Researcher: The target is a VRR-NUC domain-containing protein from Clostridia, possibly just one domain of it. The site is a helical surface mixing charged and hydrophobic side chains, and the binder is a nanobody, numbered sequentially along its chain.

Target: MKTMNNREEQEQITVFEWARLQEPTYPELWLMYHIPNGGARSKATAARLKAAVVKAGIPDICLPAPHGGYAALYIELKTPEIKALGVQKGRPSKRQKDVIARLRAHGNCAVVCYGAEEAIKTIKGYLNDEISNCCDNFGA

Starting nanobody: QVQLVESGGGLVQPGGRLRLSCAASGFGDPPSNMQWYRQSPGTERELVAAIFLNVPFHDYGDSVKGRFTISRDNAKTTVYLEMNSLKPEDTATYYCSALHDEEEYWGRGTQVTVSS

Backbone model:
């Protein structure tokens, strides 16, 4: 599993709590899941994850339901800027950008979202077949 | 013992307003989210509004967006629903809900009736 900072983890938890509350309205949210993608672990755990073909840089969140001509939605979740708390905006790594570009090339909607609010808006837009600017960005 | 207690329901004319309260007790730490649902006879419960403890995000159902406002007190155990510009279709039993330790808790509900 990915090791996240406390703030990024809180944003991710909120997305999945929201999804649980919204399943009656959007049944496909039941399919949404967190993708294990590596991180800080014991040597034994890391070796097992490598042997199981864990891919570094893959986005945190997958909604494997086709919409708007896309096969699935992938979201790389980053911390938003929160000036009152001194929290700086997160940045995708070069590896994460490359994976996003490859996902897009294979017919997926793959985006970076800064905070739970942006991720939730993206998920709603995707489920309503409202292709937005977040799917037009090829800067993986 | 965990409890959610709603209050503030009643009869109001169209265009009126009400404020619902939901007091949470027995949780220890404040619940990570709290929300309002409503249900009319013969329908399924629908999410009206949700508030989350750790992020500046409030979610609203499409039919109430712009008219209802969810908020939470600084003690983090009471949630309010400010309902403005009320319509007959807002008539329902309103339920408070919270997630705690991955279990959902529900209040008994408070009736809101919007009628001339």
């Amino acid at each position: 599993m990915k090791t996240m900072n406390n703030r990024e983890e809180q944003e991710q938890i909120t997305v999945f709590e929201w999804a649980r509350l919204q399943e009656p309205t959007y049944p496909e949210l039941w399919l949404m899941y967190h993708i294990p993608n590596g991180g800080a672990r014991s040597k034994a755990t890391a070796a097992r994850l490598k042997a199981a073909v864990v891919k570094a840089g893959i986005p945190d969140i997958c909604l494997p339901a086709p919409h708007g001509g896309y096969a699935a939605l992938y979201i790389e979740l980053k911390t938003p800027e929160i000036k009152a708390l001194g929290v700086q905006k997160g940045r995708p790594s070069k590896r994460q950008k490359d994976v996003i570009a490859r996902l897009r090339a294979h017919g997926n909607c793959a985006v970076v979202c800064y905070g739970a609010e942006e991720a939730i808006k993206t998920i709603k837009g995707y489920l309503n077949d409202e292709i937005s600017n977040c799917c037009d960005n090829f800067g993986a | 013992q965990v409890q959610l207690v709603e209050s503030g329901g009643g009869l109001v004319q169209p265009g009126g307003r009400l404020r619902l309260s939901c007091a949470a007790s027995g949780f220890g730490d404040p619940p990570s989210n709290m929300q309002w649902y409503r249900q009319s006879p013969g329908t399924e419960r629908e999410l009206v509004a949700a508030i989350f403890l750790n992020v500046p995000f409030h979610d609203y159902g499409d039919s109430v967006k712009g008219r209802f406002t969810i908020s939470r007190d600084n003690a983090k155990t009471t949630v309010y629903l400010e309902m403005n510009s009320l319509k007959p279709e807002d008539t329902a039993t309103y339920y408070c809900s919270a997630l705690h330790d991955e279990e959902e808790y529900w209040g008994r509900g408070t009736q809101v009736t919007v009628s001339s």

Modeller: All structures here are computed, so every effect on binding is a prediction, not a measurement.

Researcher: Take D59E with L99T. The binder's Asp59, in CDR2, hydrogen-bonds to the target's Trp18 and forms a salt bridge with Lys124. Leu99, in CDR3, rests against target Arg20.

Modeller: The variant ranks about the same, so the starting design remains the current lead. Glu59 keeps both partners and reaches target Gln22, while Thr99 loses steady contact. A gain and a loss may cancel.

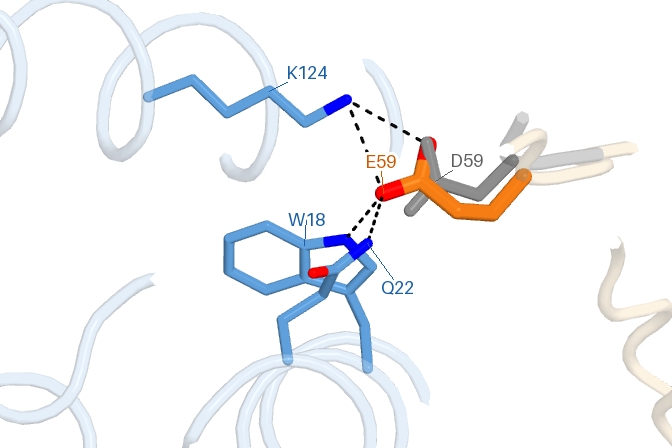
D59E beside target Trp18, Gln22 and Lys124, with the old side chain gray, the new one orange and target residues blue. In every panel, a dashed line is a polar contact in that particular model; the text counts only contacts that most of the models share.

Researcher: What about S32I in CDR1, with F52L, P56N and F57Y in CDR2? On the target, Ser32 hydrogen-bonds to Glu17, and Phe52 covers Thr14, Glu17, Trp18 and Leu21. Pro56 grazes Glu117, and Phe57 lies against Glu117 and Ile120.

Modeller: Predicted affinity is far lower, with no reliable binding arrangement. Losing the broad Phe52 ring is a plausible cause, but four mutations arrive together.

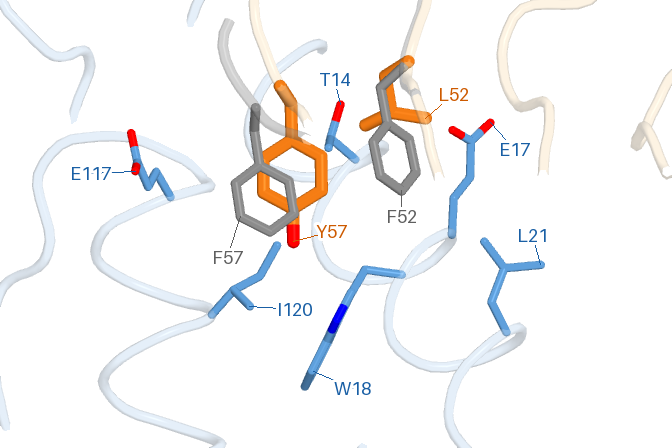
F52L and F57Y overlaid on the earlier pose, near target Thr14, Trp18, Leu21 and Ile120.

Researcher: And E102N with E104L, in CDR3? Glu102 just brushes the target's Arg20, and Glu104 forms a salt bridge with it.

Modeller: This ranks better and becomes the current lead. Asn102 makes a backbone hydrogen bond to Arg20, and Leu104 lies against that arginine. Framework residues join in: Tyr37 bonds to the backbone of target Leu21, and Leu47 meets Gln22. Arginine's hydrocarbon stem may suit leucine, and exposed salt bridges often contribute little.

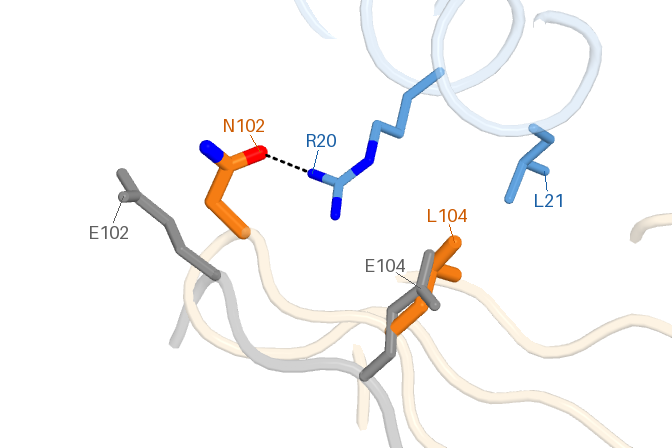
E104L and E102N with target Arg20 and Leu21.

Researcher: How do A50I and L99Y fare? Ala50, in CDR2, hardly reaches target Leu21, and Leu99 now contacts target Glu17.

Modeller: The predicted effect is neutral, and neither is kept. Ile50 meets Leu21 and Tyr99 stays on Glu17, but the binder's Tyr37 and Phe52 lose their Leu21 contacts. The added bulk seems merely to trade contacts.

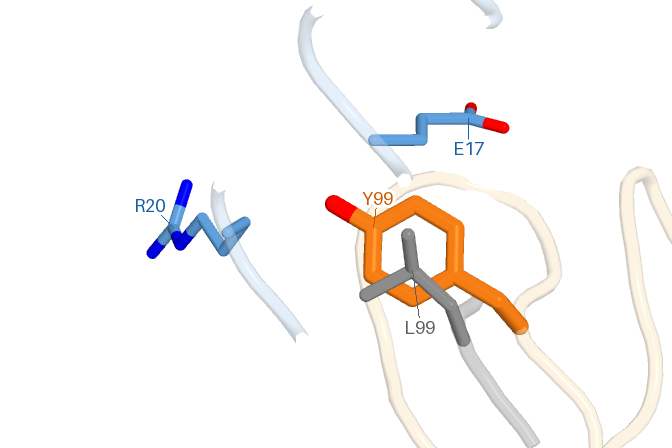
L99Y with target Glu17 and Arg20.

Researcher: Consider L53R and V55N, in CDR2. Leu53 has no stable partner, while Val55 sits against the target's Glu11 and Thr14.

Modeller: The pair is predicted to strengthen binding and is carried forward. Arg53 forms a salt bridge with target Glu17, which loses its contacts with binder Ser32 and Leu99. Asn55 hydrogen-bonds to Glu11 and Thr14. Either polar addition could explain the gain.

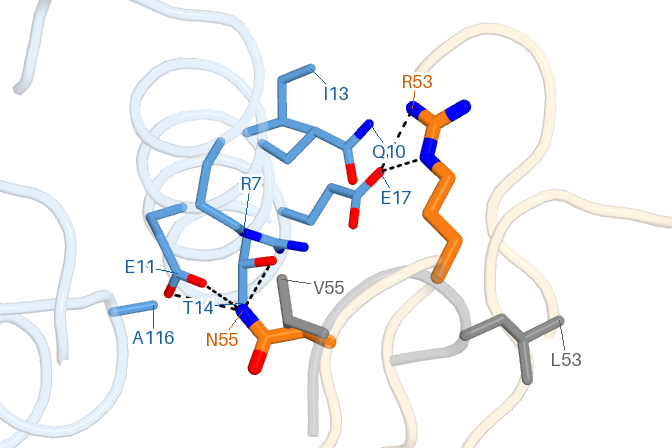
V55N and L53R near target Glu11, Thr14 and Glu17.

Researcher: What of N54L with N55V? Asn54, also in CDR2, has a backbone hydrogen bond to target Arg7, and Asn55 has the two bonds just described.

Modeller: Predicted affinity is essentially unchanged, so the current lead stays. Leu54 settles against target Gln10 and Ile13, and Val55 against Thr14. Nonpolar contact apparently makes up for the lost hydrogen bonds.

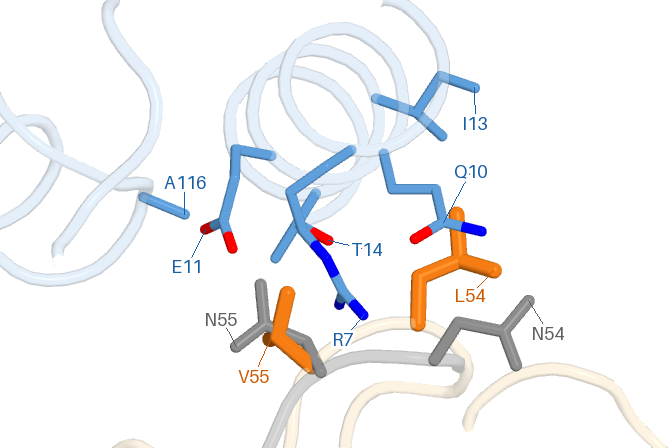
N55V and N54L near target Gln10, Ile13 and Thr14.

Researcher: Take F52V with D59G. Phe52 spans the target's Thr14, Glu17 and Trp18, while Asp59 holds Trp18 and Lys124.

Modeller: That ranks far worse, and no dependable pose emerges. Both mutations strip side-chain atoms from around Trp18, probably leaving too little to hold it.

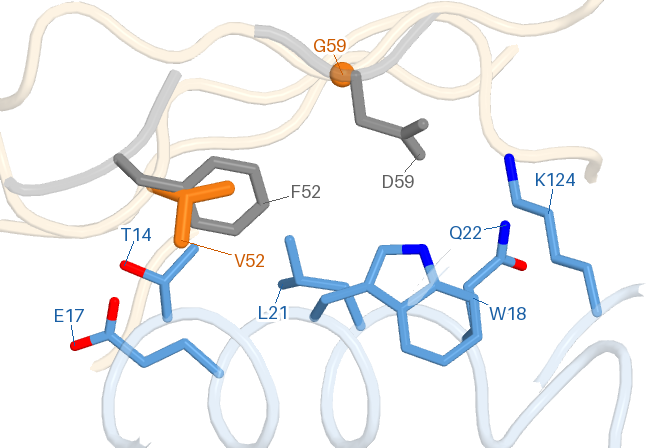
F52V and D59G overlaid on the earlier pose, near target Glu17, Trp18 and Lys124.

Researcher: And N33T, N54L and F57L? Asn33, in CDR1, bonds to and leans on target Glu17. Asn54 has its backbone bond to Arg7, and Phe57 contacts Glu117 and Ile120.

Modeller: The predicted effect is positive, giving a new current lead. Thr33 keeps the Glu17 bond, Leu54 covers Gln10 and Ile13, and Leu57 retains only Glu117. Binder Tyr37 and Leu99 gain contacts, while Asn55 and Asn102 each lose a hydrogen bond. Closer nonpolar fit may help, though N54L brought no net gain alongside N55V.

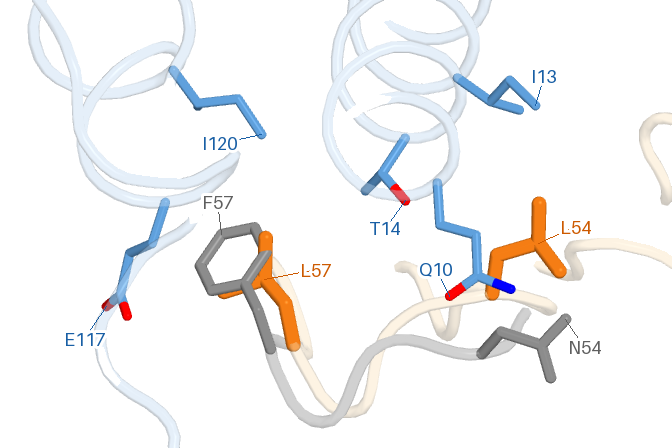
N54L and F57L near target Gln10, Ile13, Glu117 and Ile120.

Researcher: How about F52W, D59K and N102D? Phe52 covers target Thr14, Glu17, Trp18 and Leu21, Asp59 holds Trp18 and Lys124, and Asn102 only skims Arg20.

Modeller: These are predicted to weaken binding greatly, leaving the pose uncertain. Lys59 would face a like charge in Lys124, and tryptophan may be too large at 52.

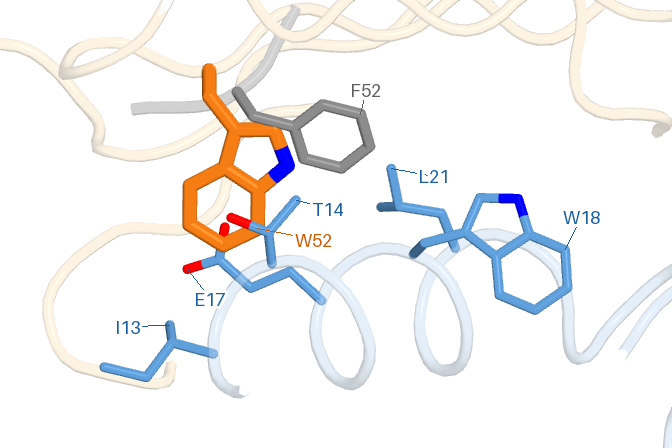
F52W overlaid on the earlier pose, near target Thr14, Glu17, Trp18 and Leu21.

Researcher: Consider L57E with L104F. Leu57 touches the target's Glu117, and Leu104 its Arg20.

Modeller: Predicted affinity is much lower. Phe104 spreads over Arg20, Leu21 and Pro24, but Glu57 sits close to Glu117, and repulsion between them is the likely problem. Binder Tyr37 and Leu47 also lose contact with Leu21, so the phenylalanine may share the blame.

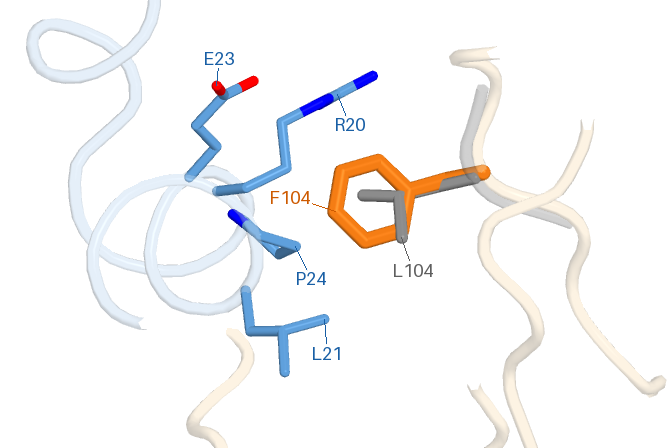
L104F with target Arg20, Leu21 and Pro24, the old binder overlaid on the new pose.

Researcher: What about R53F and N55L? Arg53 pairs with target Glu17, while Asn55 bonds to Glu11 and touches Thr14.

Modeller: The ranking holds level, and neither is kept. Phe53 finds no lasting partner, but Leu55 reaches target Arg7, Gln10, Glu11 and Thr14. Binder Ser32 replaces Thr33 in bonding to Glu17. The salt bridge therefore looks replaceable.

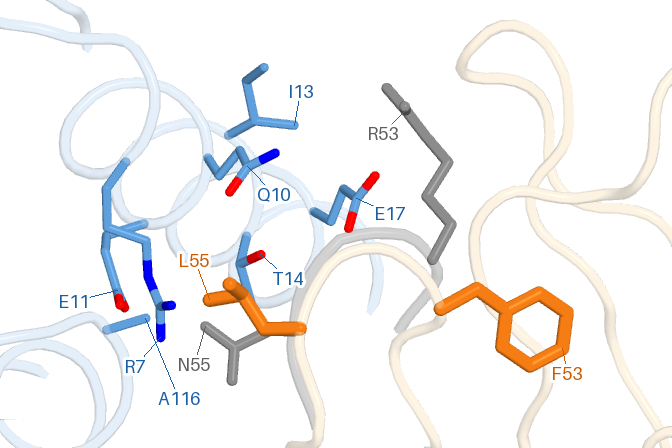
N55L and R53F near target Gln10, Glu11, Thr14 and Glu17.

Researcher: And L54S with L57P? Leu54 lies on the target's Gln10 and Ile13, and Leu57 on Glu117.

Modeller: The predicted effect is strongly negative, with no trustworthy pose. Serine offers little nonpolar surface, and proline may distort CDR2. Since asparagine is tolerated at 54, polarity alone is an unlikely explanation.

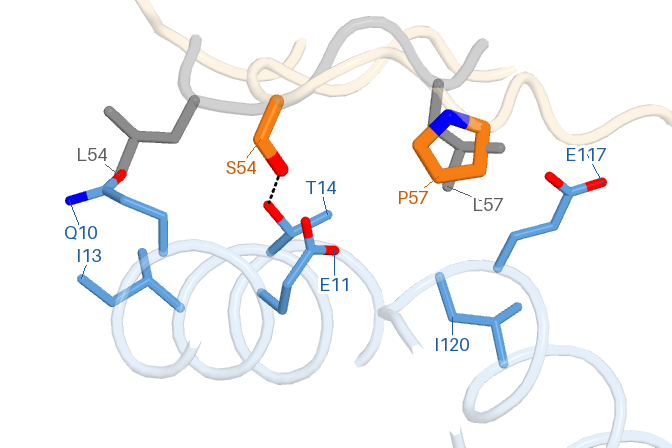
L54S and L57P near target Gln10, Ile13 and Glu117.

Researcher: Take A50F with L54K. Ala50 is at the fringe of target Leu21, and Leu54 contacts Gln10 and Ile13.

Modeller: The variant ranks much worse and has no convincing placement. Phenylalanine may crowd a space that accepts isoleucine, or lysine's charge may sit poorly by Ile13.

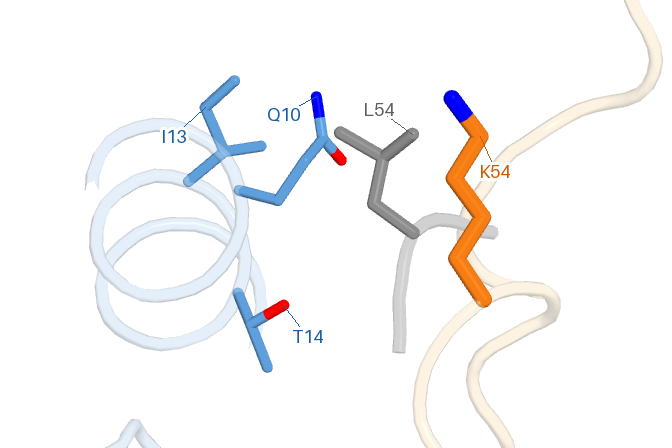
L54K with target Gln10, Ile13 and Thr14.

Researcher: How do T33E and D59Q do? Thr33 hydrogen-bonds to target Glu17, and Asp59 engages Trp18 and Lys124.

Modeller: Predicted affinity is far lower, and the nanobody binds in a different modelled position. Glu33 pairs with target Arg7, while Gln59 meets Met4, Asn6 and Gln10. The original pose probably suffers from an acid facing Glu17 and from losing the Lys124 salt bridge.

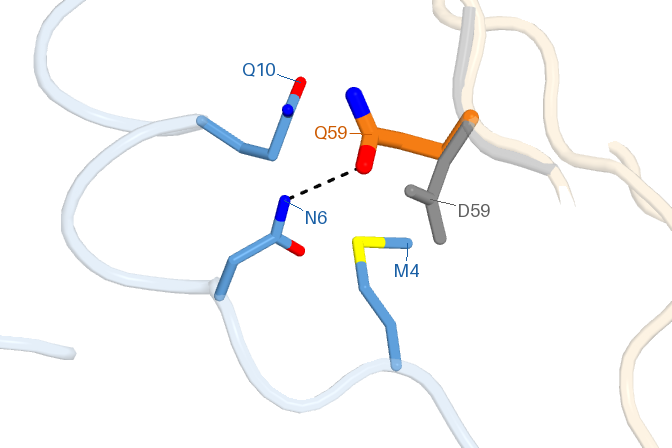
D59Q with target Met4, Asn6 and Gln10, the old binder overlaid on the new pose.

Researcher: What of Q35Y with F52H? Gln35, in CDR1, rests on target Leu21, which Phe52 also covers along with Thr14, Glu17 and Trp18.

Modeller: They are predicted to weaken binding sharply, and the pose is unresolved. Histidine is smaller and more polar than phenylalanine, while tyrosine may crowd Leu21.

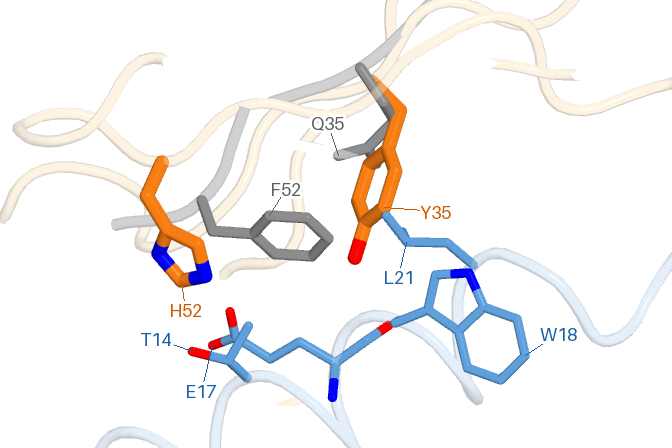
F52H and Q35Y overlaid on the earlier pose, near target Thr14, Glu17, Trp18 and Leu21.

Researcher: And G28T, P31E, N55V and D59E? Gly28 and Pro31, in CDR1, make no steady contact. Asn55 bonds to target Glu11 and touches Thr14, and Asp59 holds Trp18 and Lys124.

Modeller: This ranks better, and all four are kept. Val55 lies against Gln10, Glu11 and Thr14, and Glu59 adds a hydrogen bond to target Gln22. Thr28 and Glu31 still lack steady partners. N55V and D59E each appear in an earlier neutral variant, so the contacts do not settle what causes the gain.

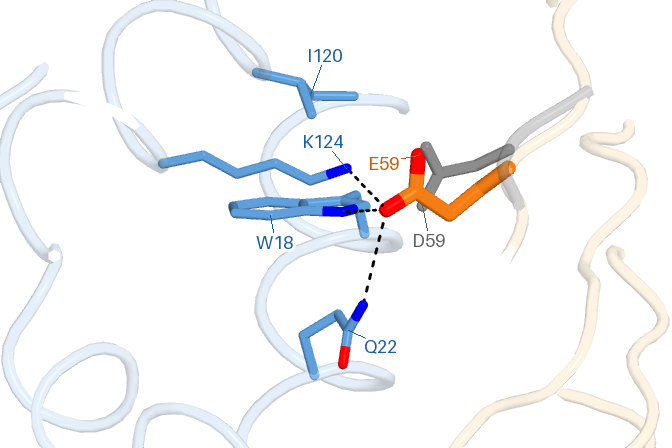
D59E with target Trp18, Gln22 and Lys124.

Researcher: Which design is best overall?

Modeller: That last variant, which ranks far better than the start and has a confidently predicted interface.

Final nanobody: QVQLVESGGGLVQPGGRLRLSCAASGFTDPESTMQWYRQSPGTERELVAAIFRLVPLHEYGDSVKGRFTISRDNAKTTVYLEMNSLKPEDTATYYCSALHDNELYWGRGTQVTVSS

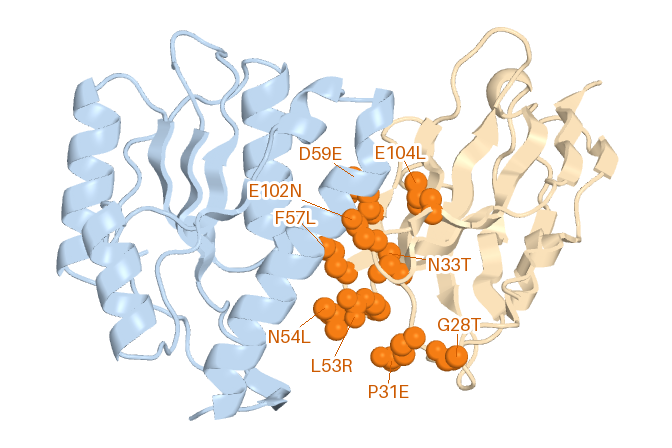
The final complex, with the target pale blue, the binder pale orange and side chains that differ from the start as orange spheres.

Researcher: So what does this target want from a binder?

Modeller: The predictions favor Phe52 across the target's Thr14, Glu17, Trp18 and Leu21, and an acid at binder position 59 for Trp18 and Lys124. Every variant replacing Phe52 or removing that acid ranks far worse, though always with other mutations present.

Around that core, they favor leucines at 54, 57 and 104, against target Ile13, Glu117 and Arg20 respectively. Binder Gln35, Tyr37, Leu47 and Leu99 surround target Leu21, while Thr33 and Arg53 give Glu17 polar partners. Position 55 accepts valine, leucine or asparagine, and 53 and 99 also tolerate change.

They disfavor acids at 33 or 57, which face target glutamates, and lysine at 59. Less certainly, they argue against large rings at 35 or 50, serine or lysine at 54, and proline at 57.